Client: A tryptophan sits in the middle of this site on a DUF4298 domain-containing protein from Prevotellaceae, and an 84-residue helical minibinder is modelled over it.

The target sequence is: MCSHLQKKLFEEDGRFHSLWMEQRFNSALAAIKEGTTDSLKAIKEDIAELSKYYSSELWKLDFAADEAGHLPPALKRGVLSEDGIWNLLADYHETQKKNK

The starting binder is: LEEFERALASFSETDRYALLYMFEEAVEEVRALSGSSRAARRALARRELEMLRDVLERIHKKNPEKAQEAFDMAVRIFERLVGQ

Computed backbone of the complex, before any changes:
Amino acid sequence: MCSHLQKKLFEEDGRFHSLWMEQRFNSALAAIKEGTTDSLKAIKEDIAELSKYYSSELWKLDFAADEAGHLPPALKRGVLSEDGIWNLLADYHETQKKNK
Amino acid sequence: LEEFERALASFSETDRYALLYMFEEAVEEVRALSGSSRAARRALARRELEMLRDVLERIHKKNPEKAQEAFDMAVRIFERLVGQ
Repeated sequence: MCSHLQKKLFEEDGRFHSLWMEQRFNSALAAIKEGTTDSLKAIKEDIAELSKYYSSELWKLDFAADEAGHLPPALKRGVLSEDGIWNLLADYHETQKKNK
Repeated sequence: LEEFERALASFSETDRYALLYMFEEAVEEVRALSGSSRAARRALARRELEMLRDVLERIHKKNPEKAQEAFDMAVRIFERLVGQ
């Protein structure tokens, strides 16, 4: 393994992380729309990880990179939107309360 | 938890549900360390409160008094949760 290749992958991992989070975000949206006890159980860990991401310095860095035009435009309407994850957390919690 | 929910009464419905999610998860994380030292539980609680404060400031830039009231209640609850 070449150390230069590892450095390149490390830099791409940061950009890949936001795209991976976008996939989890969209999957969670679909599960909440379904709204069954089973679908909400299936995304519990994804919701927790998205919440930690939104509360982290990494989200702030990715948001700034997206505003600077360095990331795919779809992220701004999804996981890197100002309120996207916030609204997801609210919808998740509300839907859980309705099922109980 | 009901005390925190009451502190959020003036927040929008969306903000209340999102904050309740974050707060309830933070409480459960501290409770999961019930077998750990009091210092370890306090350190986790401080970290959770810092994250909550940062989010509250982002969400309520226009109304910092709302954010402060919610944060103060969260602090009181975590102080009781960690005990002593």

How do they meet?

Consultant: The binder's second and third helices surround that tryptophan, target Trp86. Helix 2 also lies along target Leu89 to Glu94, and helix 3 faces target Tyr54, Ser55 and Trp59. All structures and outcomes here are computed predictions, untested by experiment.

Client: What does Glu13Gln/Glu29Asp do to the binder?

Consultant: The predicted effect is strongly negative, with no reliable binding pose. In helix 2, Gln13 removes a like charge near target Glu94, while Asp29 shortens a side chain that forms a salt bridge with target Lys52. Lost reach may matter, but neither replacement can be singled out.

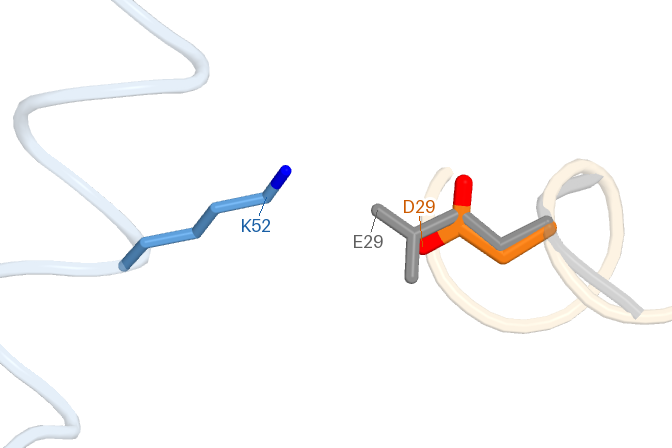
Glu29Asp overlaid on the earlier pose near target Lys52, with the old side chain gray, the new one orange and the target blue. Here and below, any dashes link polar atoms that lie close in one sampled model; some don't hold up in repeat predictions, and the text doesn't count them.

Client: And Ala7Pro/Tyr17Ser?

Consultant: It performs about the same in silico, so the start remains the working design. Position 7, in helix 1, has no steady target contact. In helix 2, Ser17 gives up tyrosine's contact with target His93 but still touches Ala90 and Glu94 and hydrogen-bonds to the latter, plausibly an even trade.

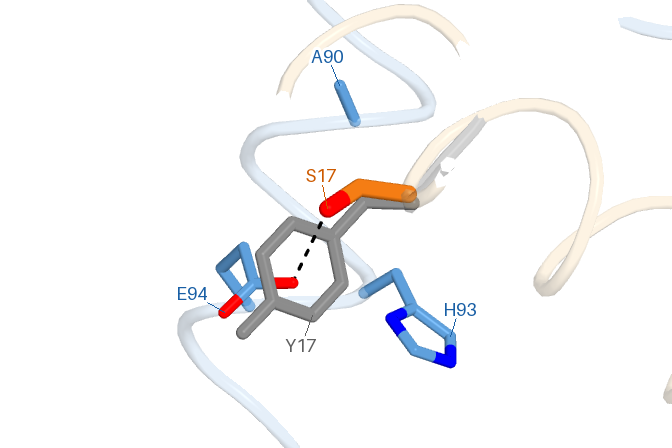
Tyr17Ser beside target Ala90, His93 and Glu94.

Client: What about Tyr17Leu/Tyr21Trp?

Consultant: This mutant underperforms badly in silico and cannot be placed with confidence. Binder Tyr21 nestles among target Ile47, Leu89, Tyr92 and His93 and hydrogen-bonds to the Ala48 backbone. Tryptophan may be too bulky for that pocket, though Leu17 could contribute.

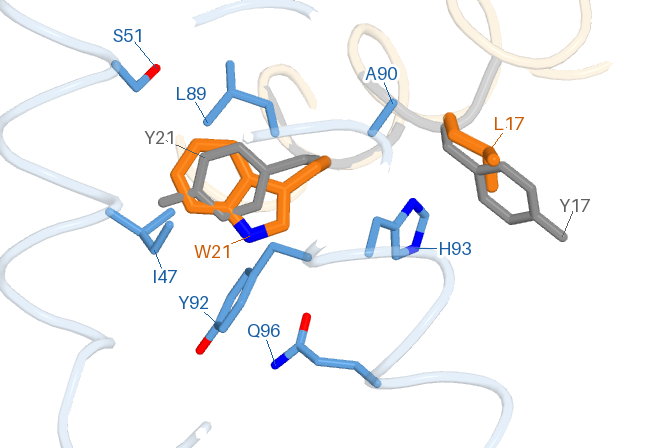
Tyr17Leu/Tyr21Trp among target residues including Ile47, Leu89, Tyr92 and His93.

Client: How does Asp15Ile/Leu20Ser fare?

Consultant: Its predicted effect is strongly negative, and no convincing complex emerges. Isoleucine cannot reproduce the hydrogen bond from binder Asp15 to target Trp86, and serine offers target His93 less surface than leucine. Either loss could be responsible.

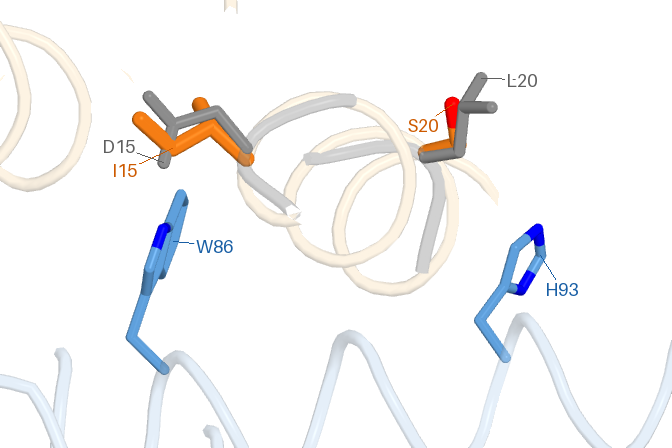
Asp15Ile/Leu20Ser overlaid on the earlier pose, with target Trp86 and His93.

Client: What happens with Tyr17Ser/His60Ala?

Consultant: The prediction is essentially unchanged, and the mutant is set aside. Ser17 again hydrogen-bonds to target Glu94, and loop position 60 has no stable contact either way. Some packing against target Leu89, Ala90 and Trp59 disappears elsewhere, apparently at little cost.

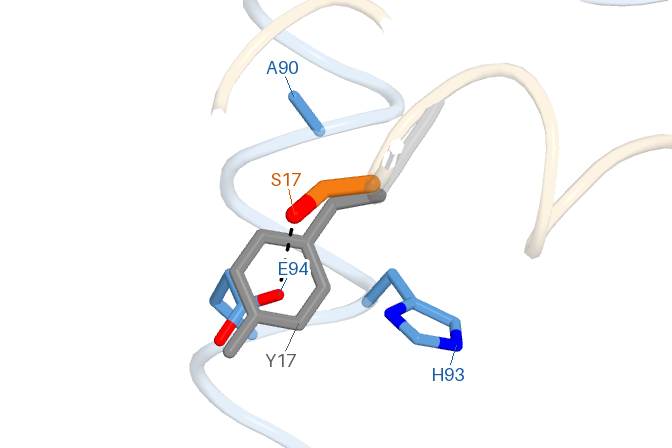
Tyr17Ser with target Ala90, His93 and Glu94.

Client: And Ala18Val alone?

Consultant: It underperforms in silico. Binder Ala18 sits against target Trp86 and Ala90, and valine also reaches Leu89. Other contacts appear too, but binder Tyr21 loses its backbone hydrogen bond and Leu20 leaves target His93. The branched side chain probably nudges helix 2 out of position.

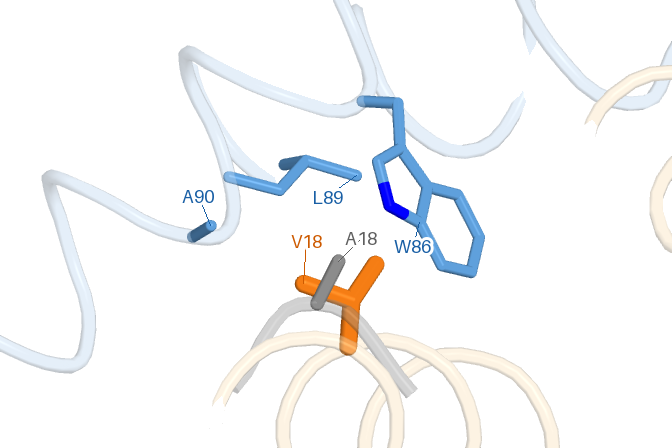
Ala18Val against target Trp86, Leu89 and Ala90.

Client: What about Leu20Asn/Tyr21Phe?

Consultant: The predicted effect is negative. Asn20 only grazes target His93. Phe21 stays among target Ile47, Leu89 and Tyr92 and picks up Ser51, but loses His93 and has no hydroxyl for the Ala48 backbone. Both replacements may cost something.

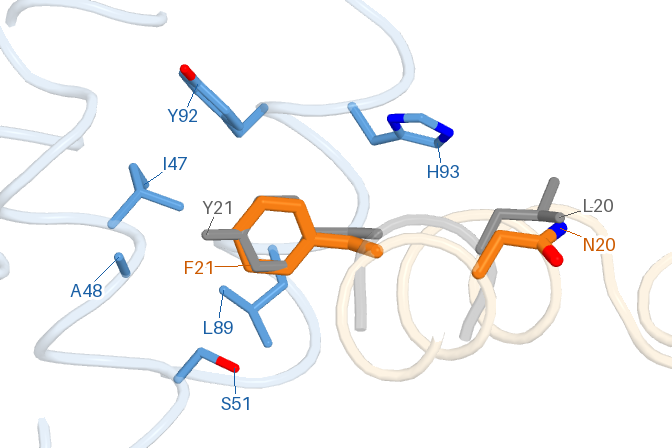
Leu20Asn/Tyr21Phe with target residues including Ile47, Ala48, Tyr92 and His93.

Client: And Ala18Glu/Tyr21Phe?

Consultant: That pair underperforms by a wide margin in silico, with no dependable pose. Besides removing the tyrosine hydroxyl, it puts a larger, charged group where alanine meets target Trp86 and Ala90. Burying that charge would likely be costly.

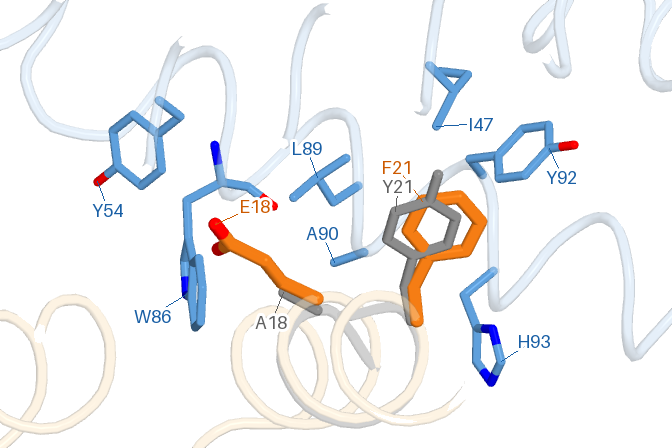
Ala18Glu/Tyr21Phe overlaid on the earlier pose, with target residues including Trp86, Leu89 and Ala90.

Client: What does Glu24Leu do?

Consultant: The predicted effect is strongly negative, leaving the binder's placement uncertain. Binder Glu24, in helix 2, only brushes target His93, so the contacts do not explain this result.

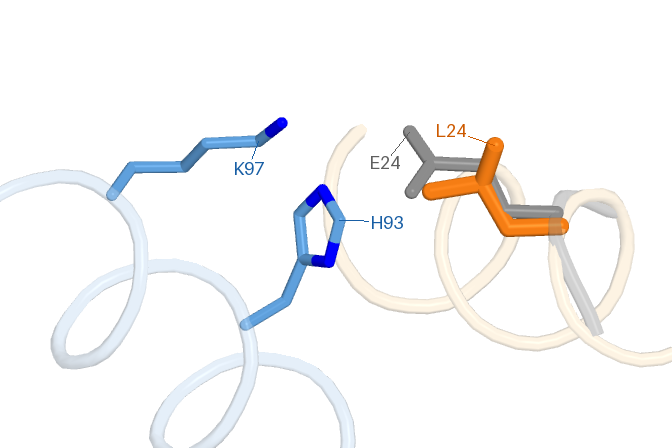
Glu24Leu overlaid on the earlier pose near target His93 and Lys97.

Client: And Arg58Val, in helix 3?

Consultant: It underperforms severely in silico and finds no settled pose. Binder Arg58 lies against target Tyr54 and Trp59 and hydrogen-bonds to the Tyr54 backbone. Valine's side chain cannot donate that bond and is probably too short to cover those rings.

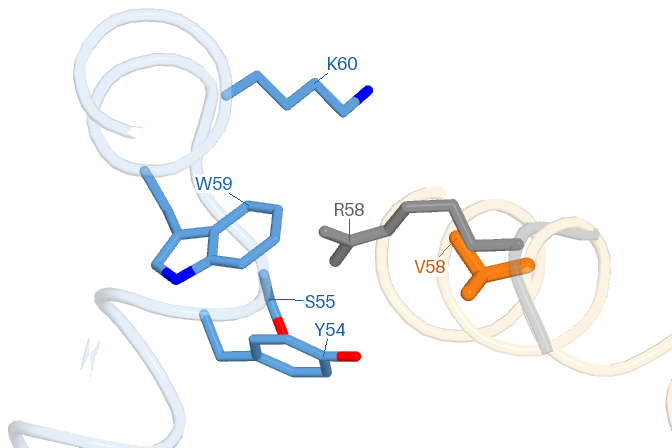
Arg58Val overlaid on the earlier pose, with target Tyr54, Ser55, Trp59 and Lys60.

Client: How about Ala18Tyr?

Consultant: Here the predicted effect is strongly negative, without a credible complex. Together with the valine and glutamate mutants, this suggests that helix 2 passes too close to target Trp86 and Ala90 for much more than a methyl group.

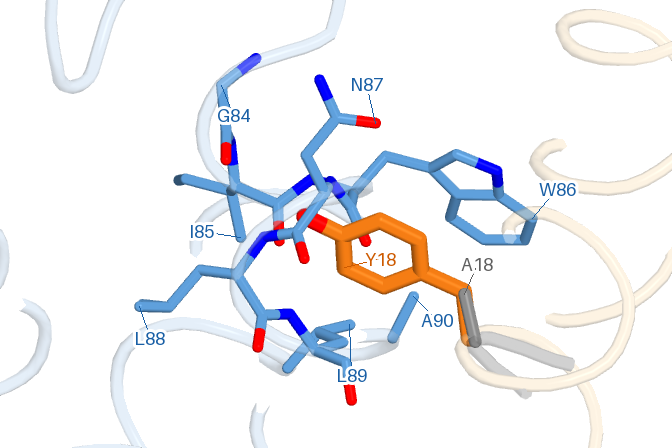
Ala18Tyr overlaid on the earlier pose, with target Gly84 through Ala90.

Client: And Asp15Pro?

Consultant: This mutant underperforms heavily in silico, and its pose is uncertain. Proline removes the carboxylate that can accept a hydrogen bond from the ring NH of target Trp86, and it may also disturb helix 2.

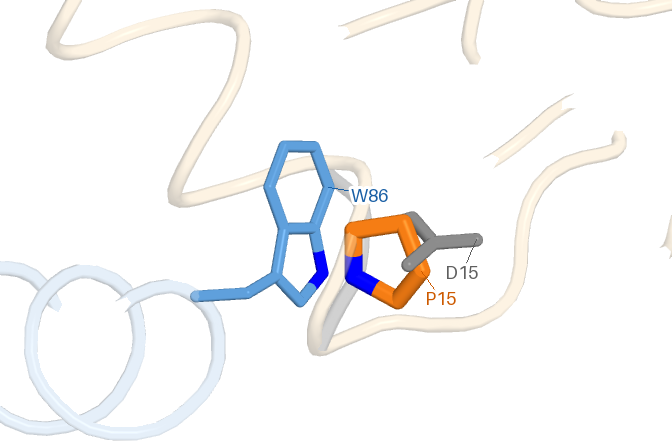
Asp15Pro beside target Trp86.

Client: What comes of Tyr17Ser/Ile59Arg?

Consultant: It outperforms the start in silico and becomes the working design, with both replacements kept. In helix 3, Ile59 touches only target Trp86. Arginine keeps that contact, forms a salt bridge with target Asp83, and hydrogen-bonds to Tyr54 and the Glu82 backbone. Its long stem suits the ring, and its charged tip suits the acidic loop. Ser17 bonds to target Glu94 as in the earlier neutral mutants, so Arg59 is the likelier cause, although it is not tested alone.

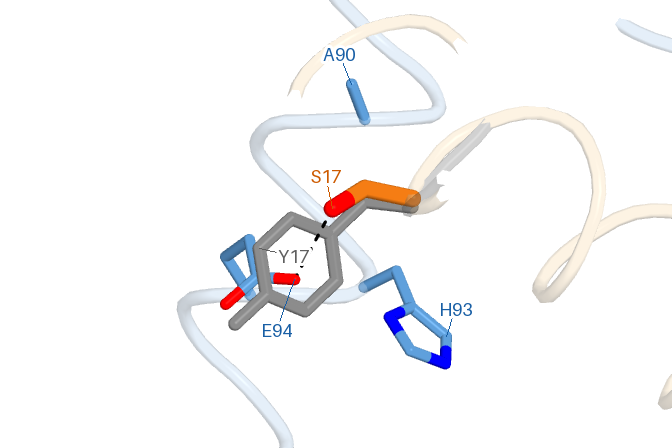
Tyr17Ser next to target Ala90, His93 and Glu94.

Client: What does Met51Ser do on that background?

Consultant: The predicted effect is about neutral, and methionine stays. Serine nearly loses this helix 3 position's contact with target Ser55, which suggests that the contact contributes little.

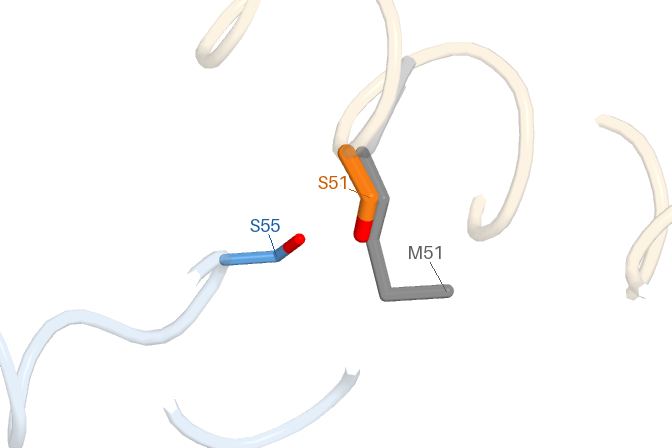
Met51Ser near target Ser55.

Client: And Asp54Asn?

Consultant: The predicted effect is positive, and it joins the working design. Binder Asp54 forms a salt bridge with target Lys60, whereas asparagine hydrogen-bonds to the target Ser55 backbone. Binder Met51 also gains contact with target Lys52, and binder Val55 with target Tyr54. An amide can donate a hydrogen bond where a carboxylate cannot, which may seat helix 3 more snugly.

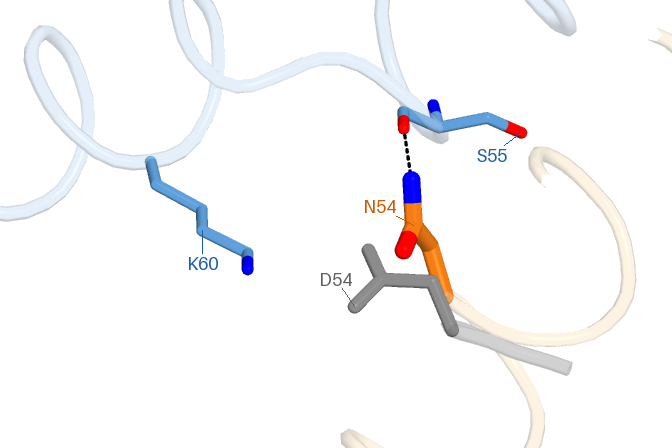
Asp54Asn with target Ser55 and Lys60.

Client: How does Asp15Val compare?

Consultant: It underperforms the working design by far in silico. Valine touches target Trp86 but loses the hydrogen bond. Binder Met22 also leaves that ring and Asn54 loses its backbone bond, despite new contacts elsewhere. As with isoleucine and proline, the missing polar partner for Trp86 is a plausible cause.

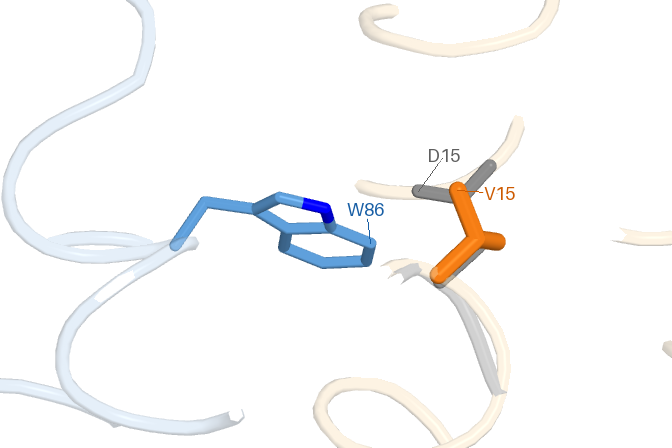
Asp15Val beside target Trp86.

Client: What about Leu19Trp/Met22Leu?

Consultant: The predicted effect is negative. Both helix 2 positions still touch target Trp86, and Leu22 adds Leu89. Other contacts form, but binder Asn54 loses its hydrogen bond and Val55 leaves target Tyr54. Reshaping the packing around Trp86 may displace helix 3, through either replacement.

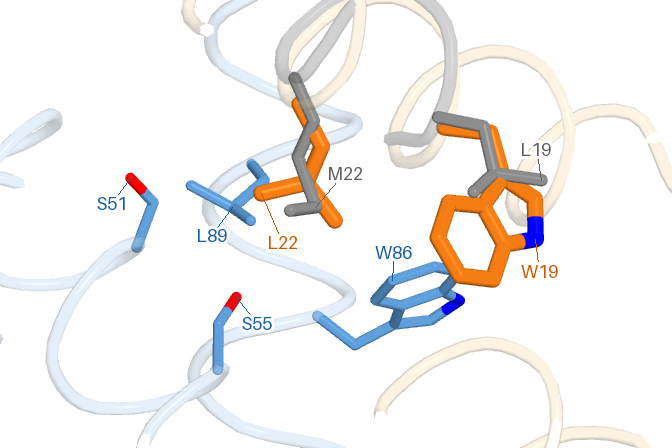
Leu19Trp/Met22Leu with target Ser51, Ser55, Trp86 and Leu89.

Client: And Gly83Asn?

Consultant: It is level with the working design in silico and is not kept. Neither residue at this binder loop position makes lasting contact with the target.

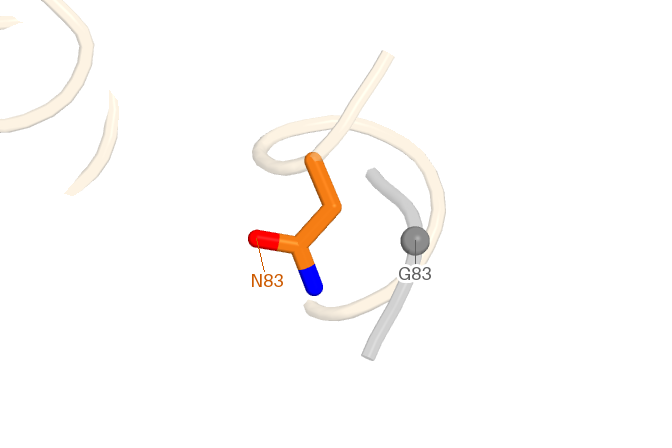
Gly83Asn, with no target residue close enough to draw.

Client: Which design is best overall?

Consultant: The one carrying Tyr17Ser/Asp54Asn/Ile59Arg. It far outperforms the start in silico, and its interface is predicted with confidence.

Its sequence is: LEEFERALASFSETDRSALLYMFEEAVEEVRALSGSSRAARRALARRELEMLRNVLERRHKKNPEKAQEAFDMAVRIFERLVGQ

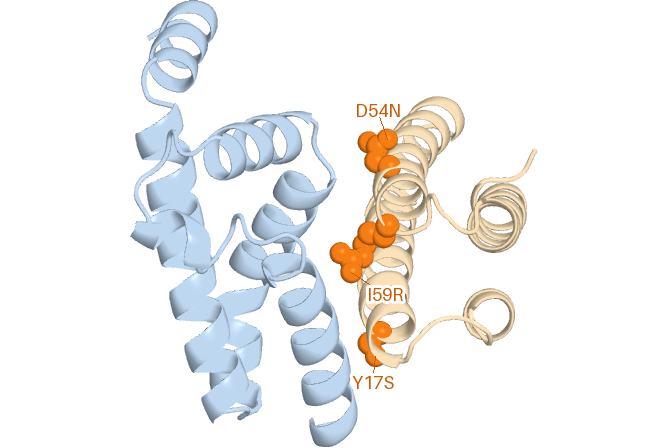
The whole final complex, with the target pale blue, the binder pale orange and the Tyr17Ser/Asp54Asn/Ile59Arg side chains as orange spheres.

Client: So what does this target want from a binder?

Consultant: The predictions favor enclosing target Trp86 with a hydrogen-bonding aspartate at binder position 15, a small alanine at 18, and the nonpolar Leu19, Met22 and Val55. They favor tyrosine at 21 for the pocket by target Ile47 and Tyr92, and leucine at 20 against His93, though those positions change only in paired replacements. On helix 3, they favor Asn54 and Arg58 bonding to the target backbone, and Arg59 reaching target Asp83. Binder positions 17 and 51 tolerate serine.

They disfavor bulk at 18, nonpolar replacements at 15, valine at 58 and, for unclear reasons, leucine at 24. Added packing tends to bring no predicted benefit when an existing hydrogen bond is lost along with it.